# A minibinder against a DUF2794 domain-containing protein

An arginine stood out at the binding site of the target, a DUF2794 domain-containing protein from Pseudomonadota. It projected from a helix into a cluster of acidic side chains on the starting design, a minibinder of 65 residues. Nothing here was measured; every structure and every effect on binding was predicted.

Target sequence: MRIITGSFETASSGKSSRRPRISYFSRPELQRILNVYARRVSDGEWRDYSIDHLEDGAFFSIYRSSHETPIYTIEKKRLKGSDRWIYTLSDRRKKIKSGTRLQDILDKLNALPKLVNN

Starting binder: MRVRFRFPHGRKFVEIYLEFLPDPDPNGYALRAEYEEGGKLHREYFRSLEEFFEFMLDLMERLQQ

Computed backbone of the complex, before any changes:
């Protein structure tokens, strides 16, 4: 079996149609997110995560405990009608920061105060 | 300390349980990951969290095909 790494550009039959597109974090994006996660998990703040790749967005959810709702979520969504992305950091209550650069979102996450168990 | 990673595969989730090993380990391993794939339990050892993340990211890419 061969690993297929080429472009899958398929010539259409002369009709303009759009296929549904699933939103994905890229491998470099995931590596950068996970590096932030690793620092916080070693402090005991975060224990679980989940990744969801859906048509309406890609979501990275961070948990303190597997039995609770996520404490933070990073979402990656398409800007309507384009190939550009918007990244949003949220906690359980509100959106904290949005932007077009993932690193800005991660910098904000890194700047948040630590919450540790007593 | 034990940490769970979970990501979708088809209509199911793949769960990886990561455990930090006590020091010292004679072979230099710091982490053990356990997960089930194809009805079989897998156990892998890593010298660092970065090594585990590379393994996990490769697994995720393979499962997203």
């Amino acid at each position: 079996m061969r690993i297929i790494t080429g472009s899958f550009e398929t010539a259409s039959s002369g009709k303009s149609s759009r296929r549904p597109r699933i939103s994905y974090f890229s491998r470099p994006e995931l590596q950068r997110i996970l590096n932030v996660y690793a620092r916080r998990v070693s402090d005991g703040e975060w224990r679980d995560y989940s990744i969801d790749h859906l048509e309406d967005g890609a979501f990275f959810s961070i948990y303190r405990s597997s039995h609770e709702t996520p404490i933070y979520t990073i979402e990656k969504k398409r800007l309507k009608g384009s190939d550009r992305w918007i990244y949003t950091l949220s906690d359980r209550r509100k959106k904290i920061k949005s932007g077009t650069r993932l690193q800005d979102i991660l910098d904000k996450l890194n700047a948040l105060p630590k919450l540790v168990n007593n | 300390m034990r940490v769970r990673f979970r990501f979708p595969h088809g209509r199911k989730f793949v769960e990886i349980y990561l455990e930090f090993l006590p020091d010292p380990d004679p072979n230099g391993y710091a982490l053990r990951a356990e997960y089930e794939e194809g009805g079989k339990l897998h156990r892998e050892y890593f010298r660092s969290l970065e090594e585990f993340f590379e393994f996990m990211l490769d697994l995720m890419e393979r499962l997203q095909q």

That arginine, target Arg27, formed salt bridges with Glu54, Asp58 and Glu61 on the binder's helix, whose Leu49, Phe53, Met56, Leu57 and Met60 covered a largely hydrophobic surface. Alongside, the binder's first strand ran against a target strand, with binder Arg6 pairing backbone to backbone with target Tyr49. Each variant carried a single edit and was compared with the reference, the best design up to that point.

## The paired strands

With Pro8Leu, in the first strand, the binder was predicted to bind far more tightly. The proline had only grazed target Ile51, whereas the leucine made backbone hydrogen bonds with Ile51 and His53 and laid its side chain against target Asp52 and Leu54. The pose shifted, and binder Phe5 and Phe7 settled onto Ile51. Proline has no amide hydrogen to donate, so removing it probably let the strand pairing extend. This variant became the reference.

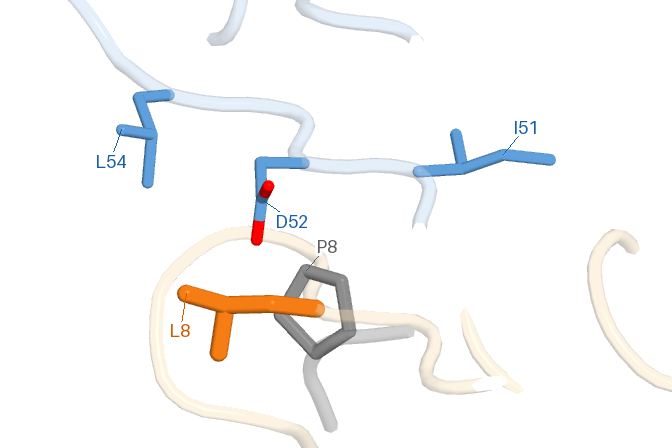
Pro8Leu near target Ile51, Asp52 and Leu54, with the old binder laid onto the new pose, the old side chain gray, the new one orange and target residues blue. Here and below, any dashes link polar atoms that lie close in one sampled model; the text goes by what most predictions agree on, which may be fewer bonds.

Arg4Asn, earlier in the same strand, left predicted binding about the same. The asparagine kept the contacts with target Asp48 and the backbone pairing with Tyr49, but lost the arginine's hydrogen bond to target Ser66, which apparently mattered little. The edit was not kept.

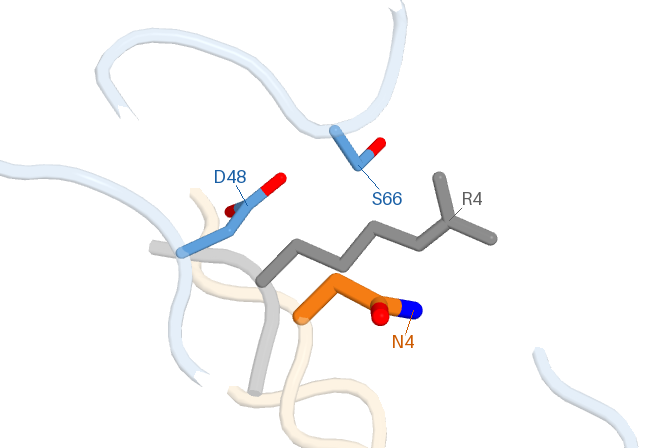
Arg4Asn beside target Asp48 and Ser66.

The His9Tyr variant was predicted to bind more weakly and was dropped. At the end of the first strand, the histidine had rested against target Ile22 and His53 and hydrogen-bonded to the latter. The tyrosine found no lasting partner, and binder Phe7 and Gly10 also lost their hold on His53. The larger ring may have been unable to reproduce the histidine's geometry.

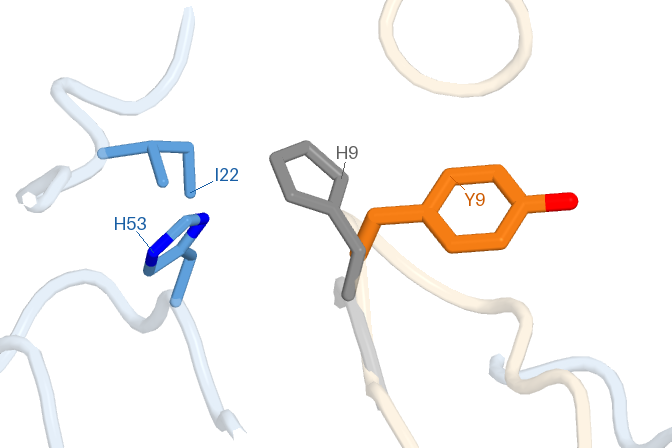
His9Tyr beside target Ile22 and His53.

## The binder's third strand

Glu36Asp made no appreciable difference to predicted affinity and was set aside. The glutamate had only brushed target Arg2, and the shorter aspartate made no steady contact, so there was little to lose. Binder Met1 also left target Val41, at no evident cost.

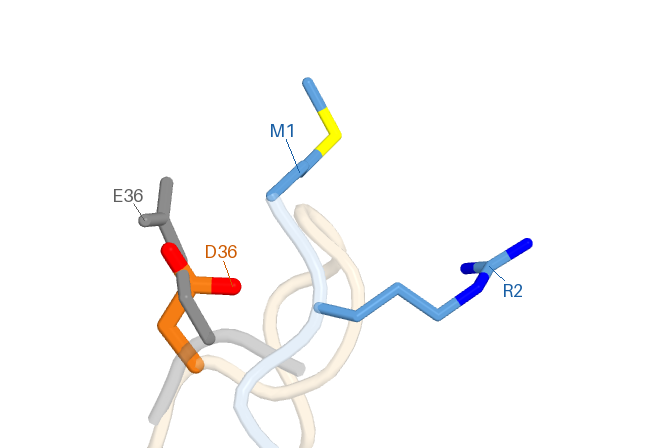
Glu36Asp with target Met1 and Arg2.

Next door, Tyr35Ile was predicted to bind about as tightly as the reference, which stayed in place. Neither side chain engaged the target steadily. The pose nevertheless moved: among other exchanges, binder Arg6 gained a salt bridge to target Asp48 while binder Phe5 came off target Ile51.

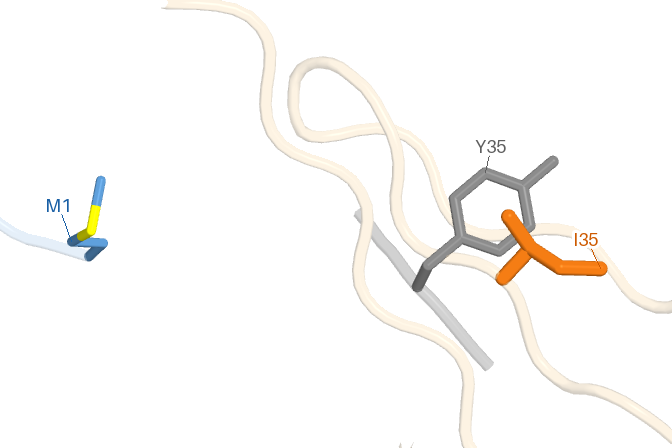
Tyr35Ile with target Met1.

## Around target His53

His9Met gave a binder predicted to bind more weakly, so the histidine stayed. Methionine still lay against target His53, but lacked the hydrogen bond and the contact with target Ile22, and binder Phe7 again slipped off His53. Since an aromatic ring and a flexible chain had both fallen short, histidine's combination of compact shape and hydrogen bonding seemed to be what suited this spot.

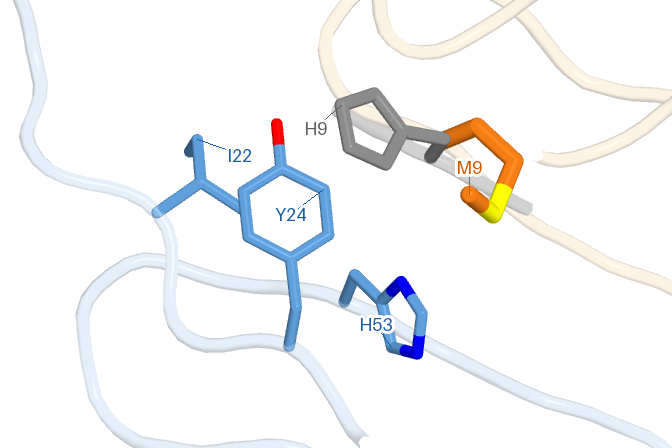
His9Met among target Ile22, Tyr24 and His53.

Phe5Tyr, in the middle of the first strand, left modelled binding essentially unchanged and was not carried forward. The phenylalanine had lain on target Tyr49 and Ile51; in a shifted pose, the tyrosine lay on Ile51 and His53 and hydrogen-bonded to His53. Backbone bonds to target Asp48 and Tyr49 appeared at binder Arg2 as others disappeared at Arg4 and Arg6, suggesting that the strand had slid into an equally acceptable arrangement.

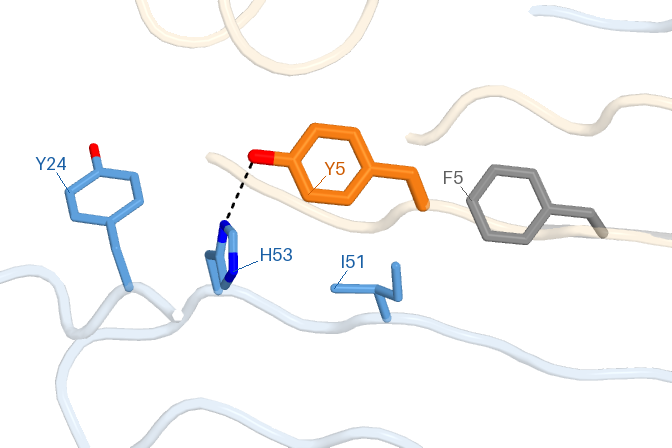
Phe5Tyr with target Tyr24, Ile51 and His53, the old binder laid onto the new pose.

## The second strand and the target's N-terminus

Val14Met, in the second strand, was predicted to bind much as the reference did. Neither residue held a steady target contact. Elsewhere, binder Phe20 and Leu49 gained packing against target Val41, while binder Phe5 and Met56 lost some of theirs. Valine was retained.

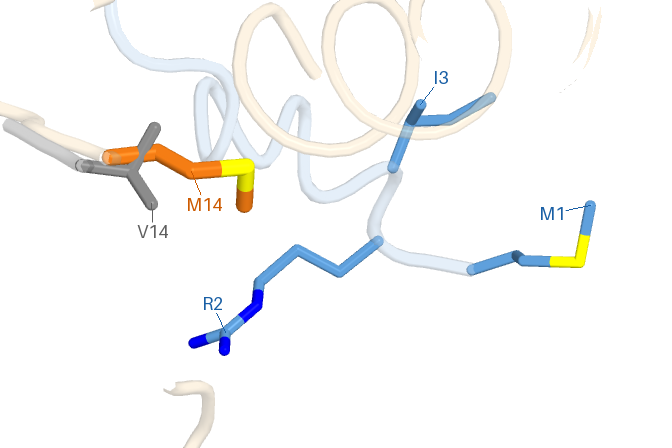
Val14Met with target Met1, Arg2 and Ile3.

Predicted binding also held level with Glu15Leu. The glutamate had skimmed target Met1 and Arg2, whereas the leucine paired its backbone with target Ile4, and binder Phe13 met target Thr5 and Gly6. The target's N-terminus may be flexible enough that ordering it cost as much as these contacts returned. The edit was not adopted.

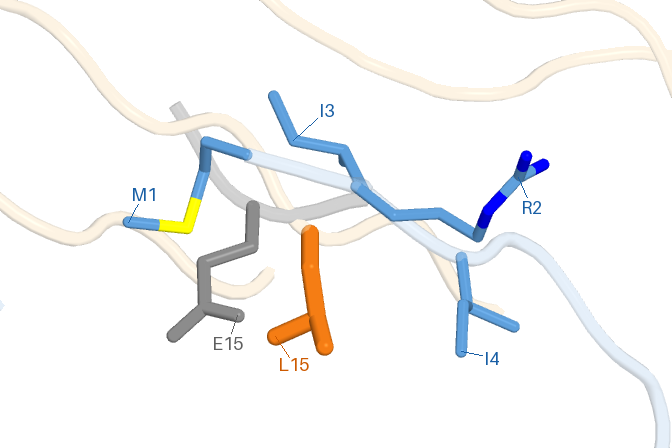
Glu15Leu with target Met1, Arg2, Ile3 and Ile4.

## The helix facing target Arg27

The Glu61Tyr variant was predicted to bind neither more tightly nor more weakly, and the reference stood. The tyrosine gave up the salt bridge to target Arg27 but still leaned on that residue, and it hydrogen-bonded to the backbone of target Phe25 and Ser26 as the pose shifted. The new bonds plausibly offset the lost charge pair.

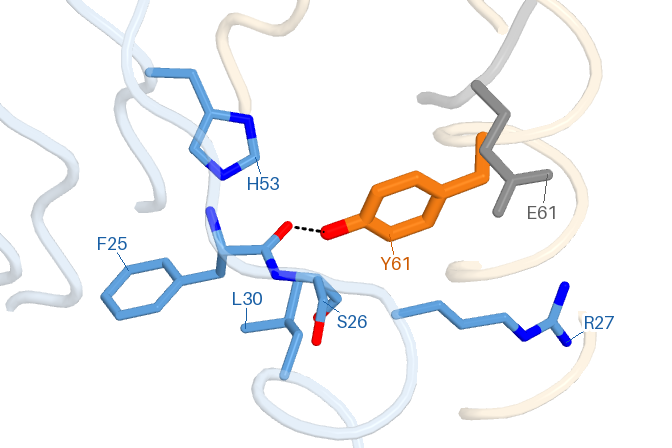
Glu61Tyr among target Phe25, Ser26, Arg27, Leu30 and His53.

Glu54Asp, two turns back along the helix, had little effect on computed affinity and was not kept. The glutamate's salt bridge to target Arg27 and hydrogen bond to Gln31 gave way to a hydrogen bond from the aspartate's backbone to Arg27. Binder Asp58 and Glu61 may have been enough to balance the arginine's charge.

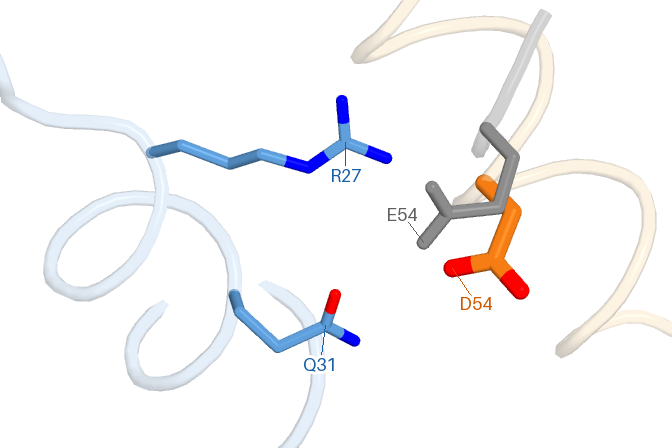
Glu54Asp beside target Arg27 and Gln31.

## Across the binder's sheet

Glu15Val left predicted binding where it was, and the reference with it. Valine generally suits a strand, but here it made no lasting target contact and removed only the glutamate's faint touch on target Met1 and Arg2.

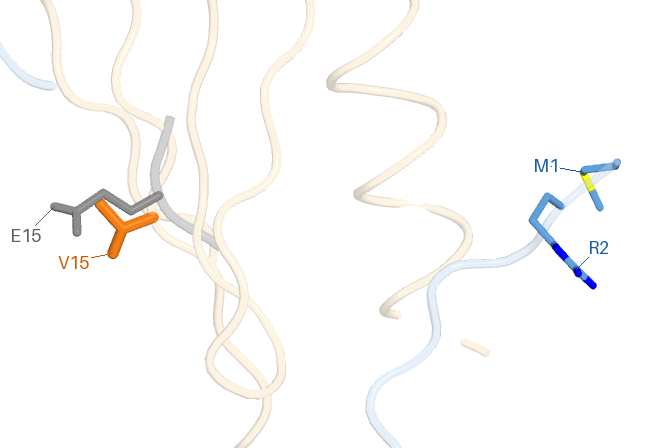
Glu15Val with target Met1 and Arg2.

With Leu8Arg, back in the first strand, the binder was predicted to bind more tightly. Arginine preserved the backbone bonds to target Ile51 and His53, and replaced the leucine's packing on target Asp52 and Leu54 with a salt bridge to Asp52. Binder Arg4 also paired with target Arg47, and binder Arg6 bridged to target Asp48, but both contacts had appeared in neutral variants too. The charge match with Asp52 was therefore the likelier cause. This variant became the reference.

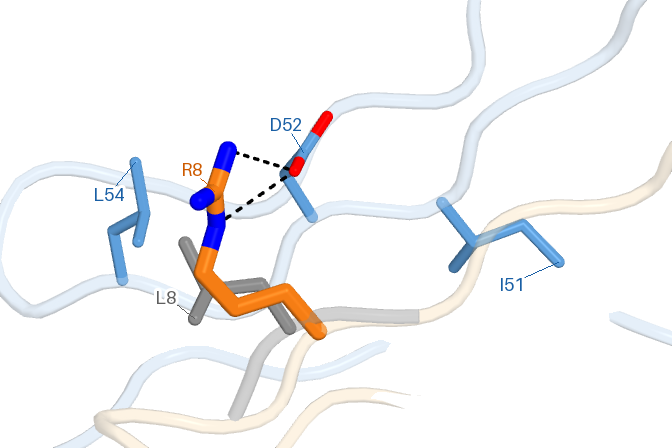
Leu8Arg beside target Ile51, Asp52 and Leu54.

Tyr35Glu, in the third strand, was predicted to bind far more weakly and was discarded. Unlike the tyrosine, the glutamate touched the target, at Arg2, which hardly explained the drop. Farther off, the helix lost contacts: binder Leu49 with target Val41, binder Glu54 with target Gln31, and binder Met56 with target Leu34. Because isoleucine had been tolerated here, hydrophobic bulk at this position may have supported the binder's own fold in a way that a carboxylate could not.

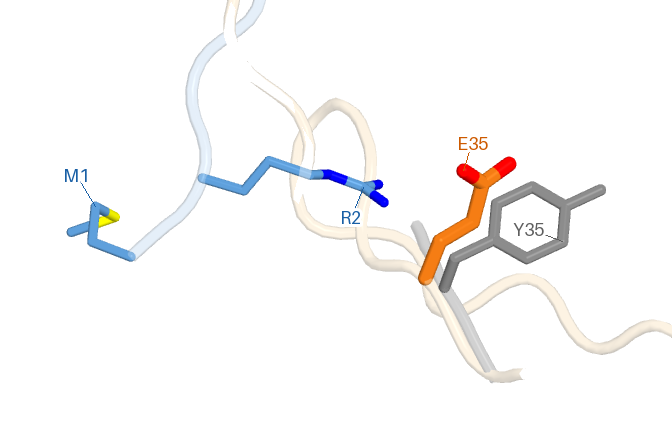
Tyr35Glu with target Met1 and Arg2.

## The helix and the periphery

Glu54Asp, tried again with Arg8 now present, was predicted to bind about as tightly as the reference. As before, the side-chain links to target Arg27 and Gln31 were exchanged for a backbone hydrogen bond to Arg27, suggesting that they were dispensable in either background. Glutamate remained.

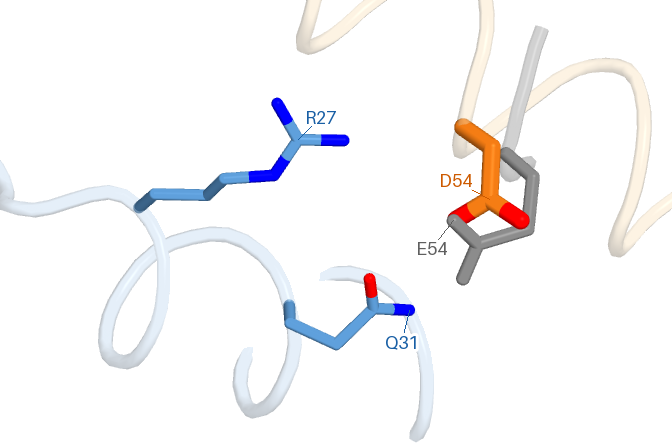
Glu54Asp with target Arg27 and Gln31.

Leu49Ile, early in the helix, brought no real change in expected affinity and was left out. Leucine had covered target Ala38 and Val41, while its branched isomer reached only Val41. That smaller hydrophobic footprint seemed to suffice.

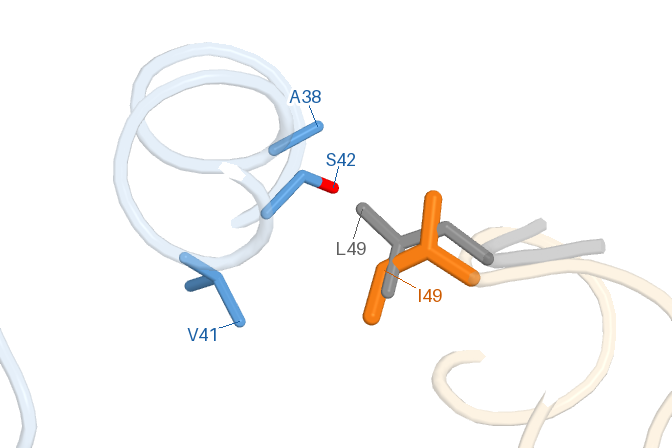
Leu49Ile beside target Ala38, Val41 and Ser42.

For Glu36Trp, in the third strand, predicted binding was about the same, and the edit was not taken up. Neither the glutamate nor the much larger indole made steady contact with the target, consistent with the earlier tolerance of aspartate.

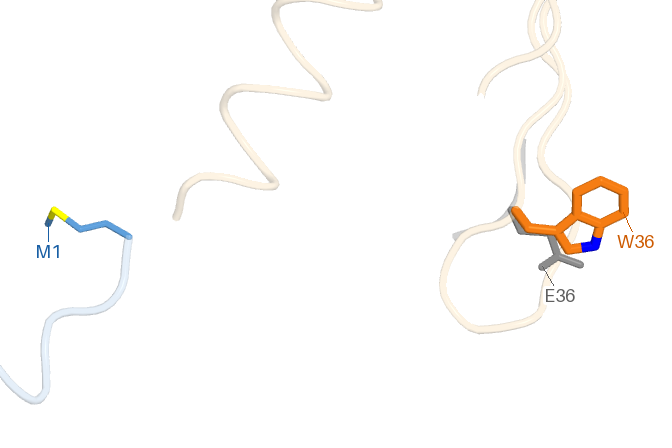
Glu36Trp with target Met1.

## The whole interface

The best design was the Leu8Arg variant, which differed from the start only by Pro8Arg and was predicted to bind far more tightly, with a confidently modelled interface.

Final binder: MRVRFRFRHGRKFVEIYLEFLPDPDPNGYALRAEYEEGGKLHREYFRSLEEFFEFMLDLMERLQQ

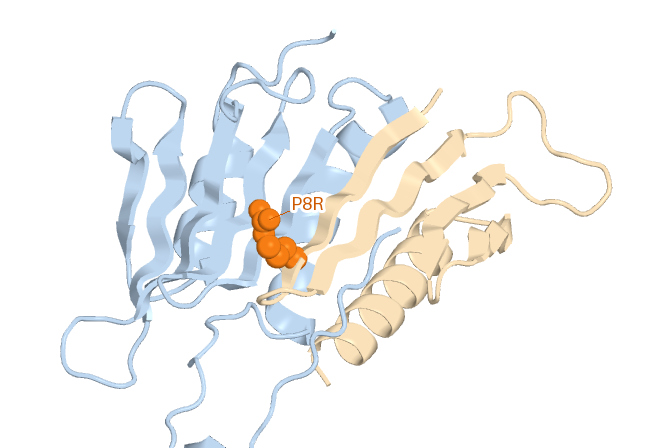
The final complex, with the target pale blue, the binder pale orange and the side chain changed by Pro8Arg as orange spheres.

The predictions favored a binder strand paired with the target's backbone from Arg47 to His53, through binder positions 4, 6, 8 and 10. Position 8 did best with a free backbone amide and a positive side chain facing target Asp52. At position 9, histidine against target Ile22 and His53 was preferred to tyrosine or methionine.

Beside that strand, the favored design placed aromatic Phe5 and Phe7 over target Tyr49 and Ile51, hydrophobic helix residues 49, 53, 56 and 57 over target Leu30, Leu34, Ala38 and Val41, and acidic residues around target Arg27. Most of these hydrophobic positions were never varied, and the salt bridge from either binder position 54 or 61 could be traded away singly. Extra contacts with the target's N-terminus earned no predicted gain. The predictions argued against proline in the pairing strand, against either replacement of His9, and against an acid at binder position 35, where tyrosine or isoleucine served without steadily touching the target.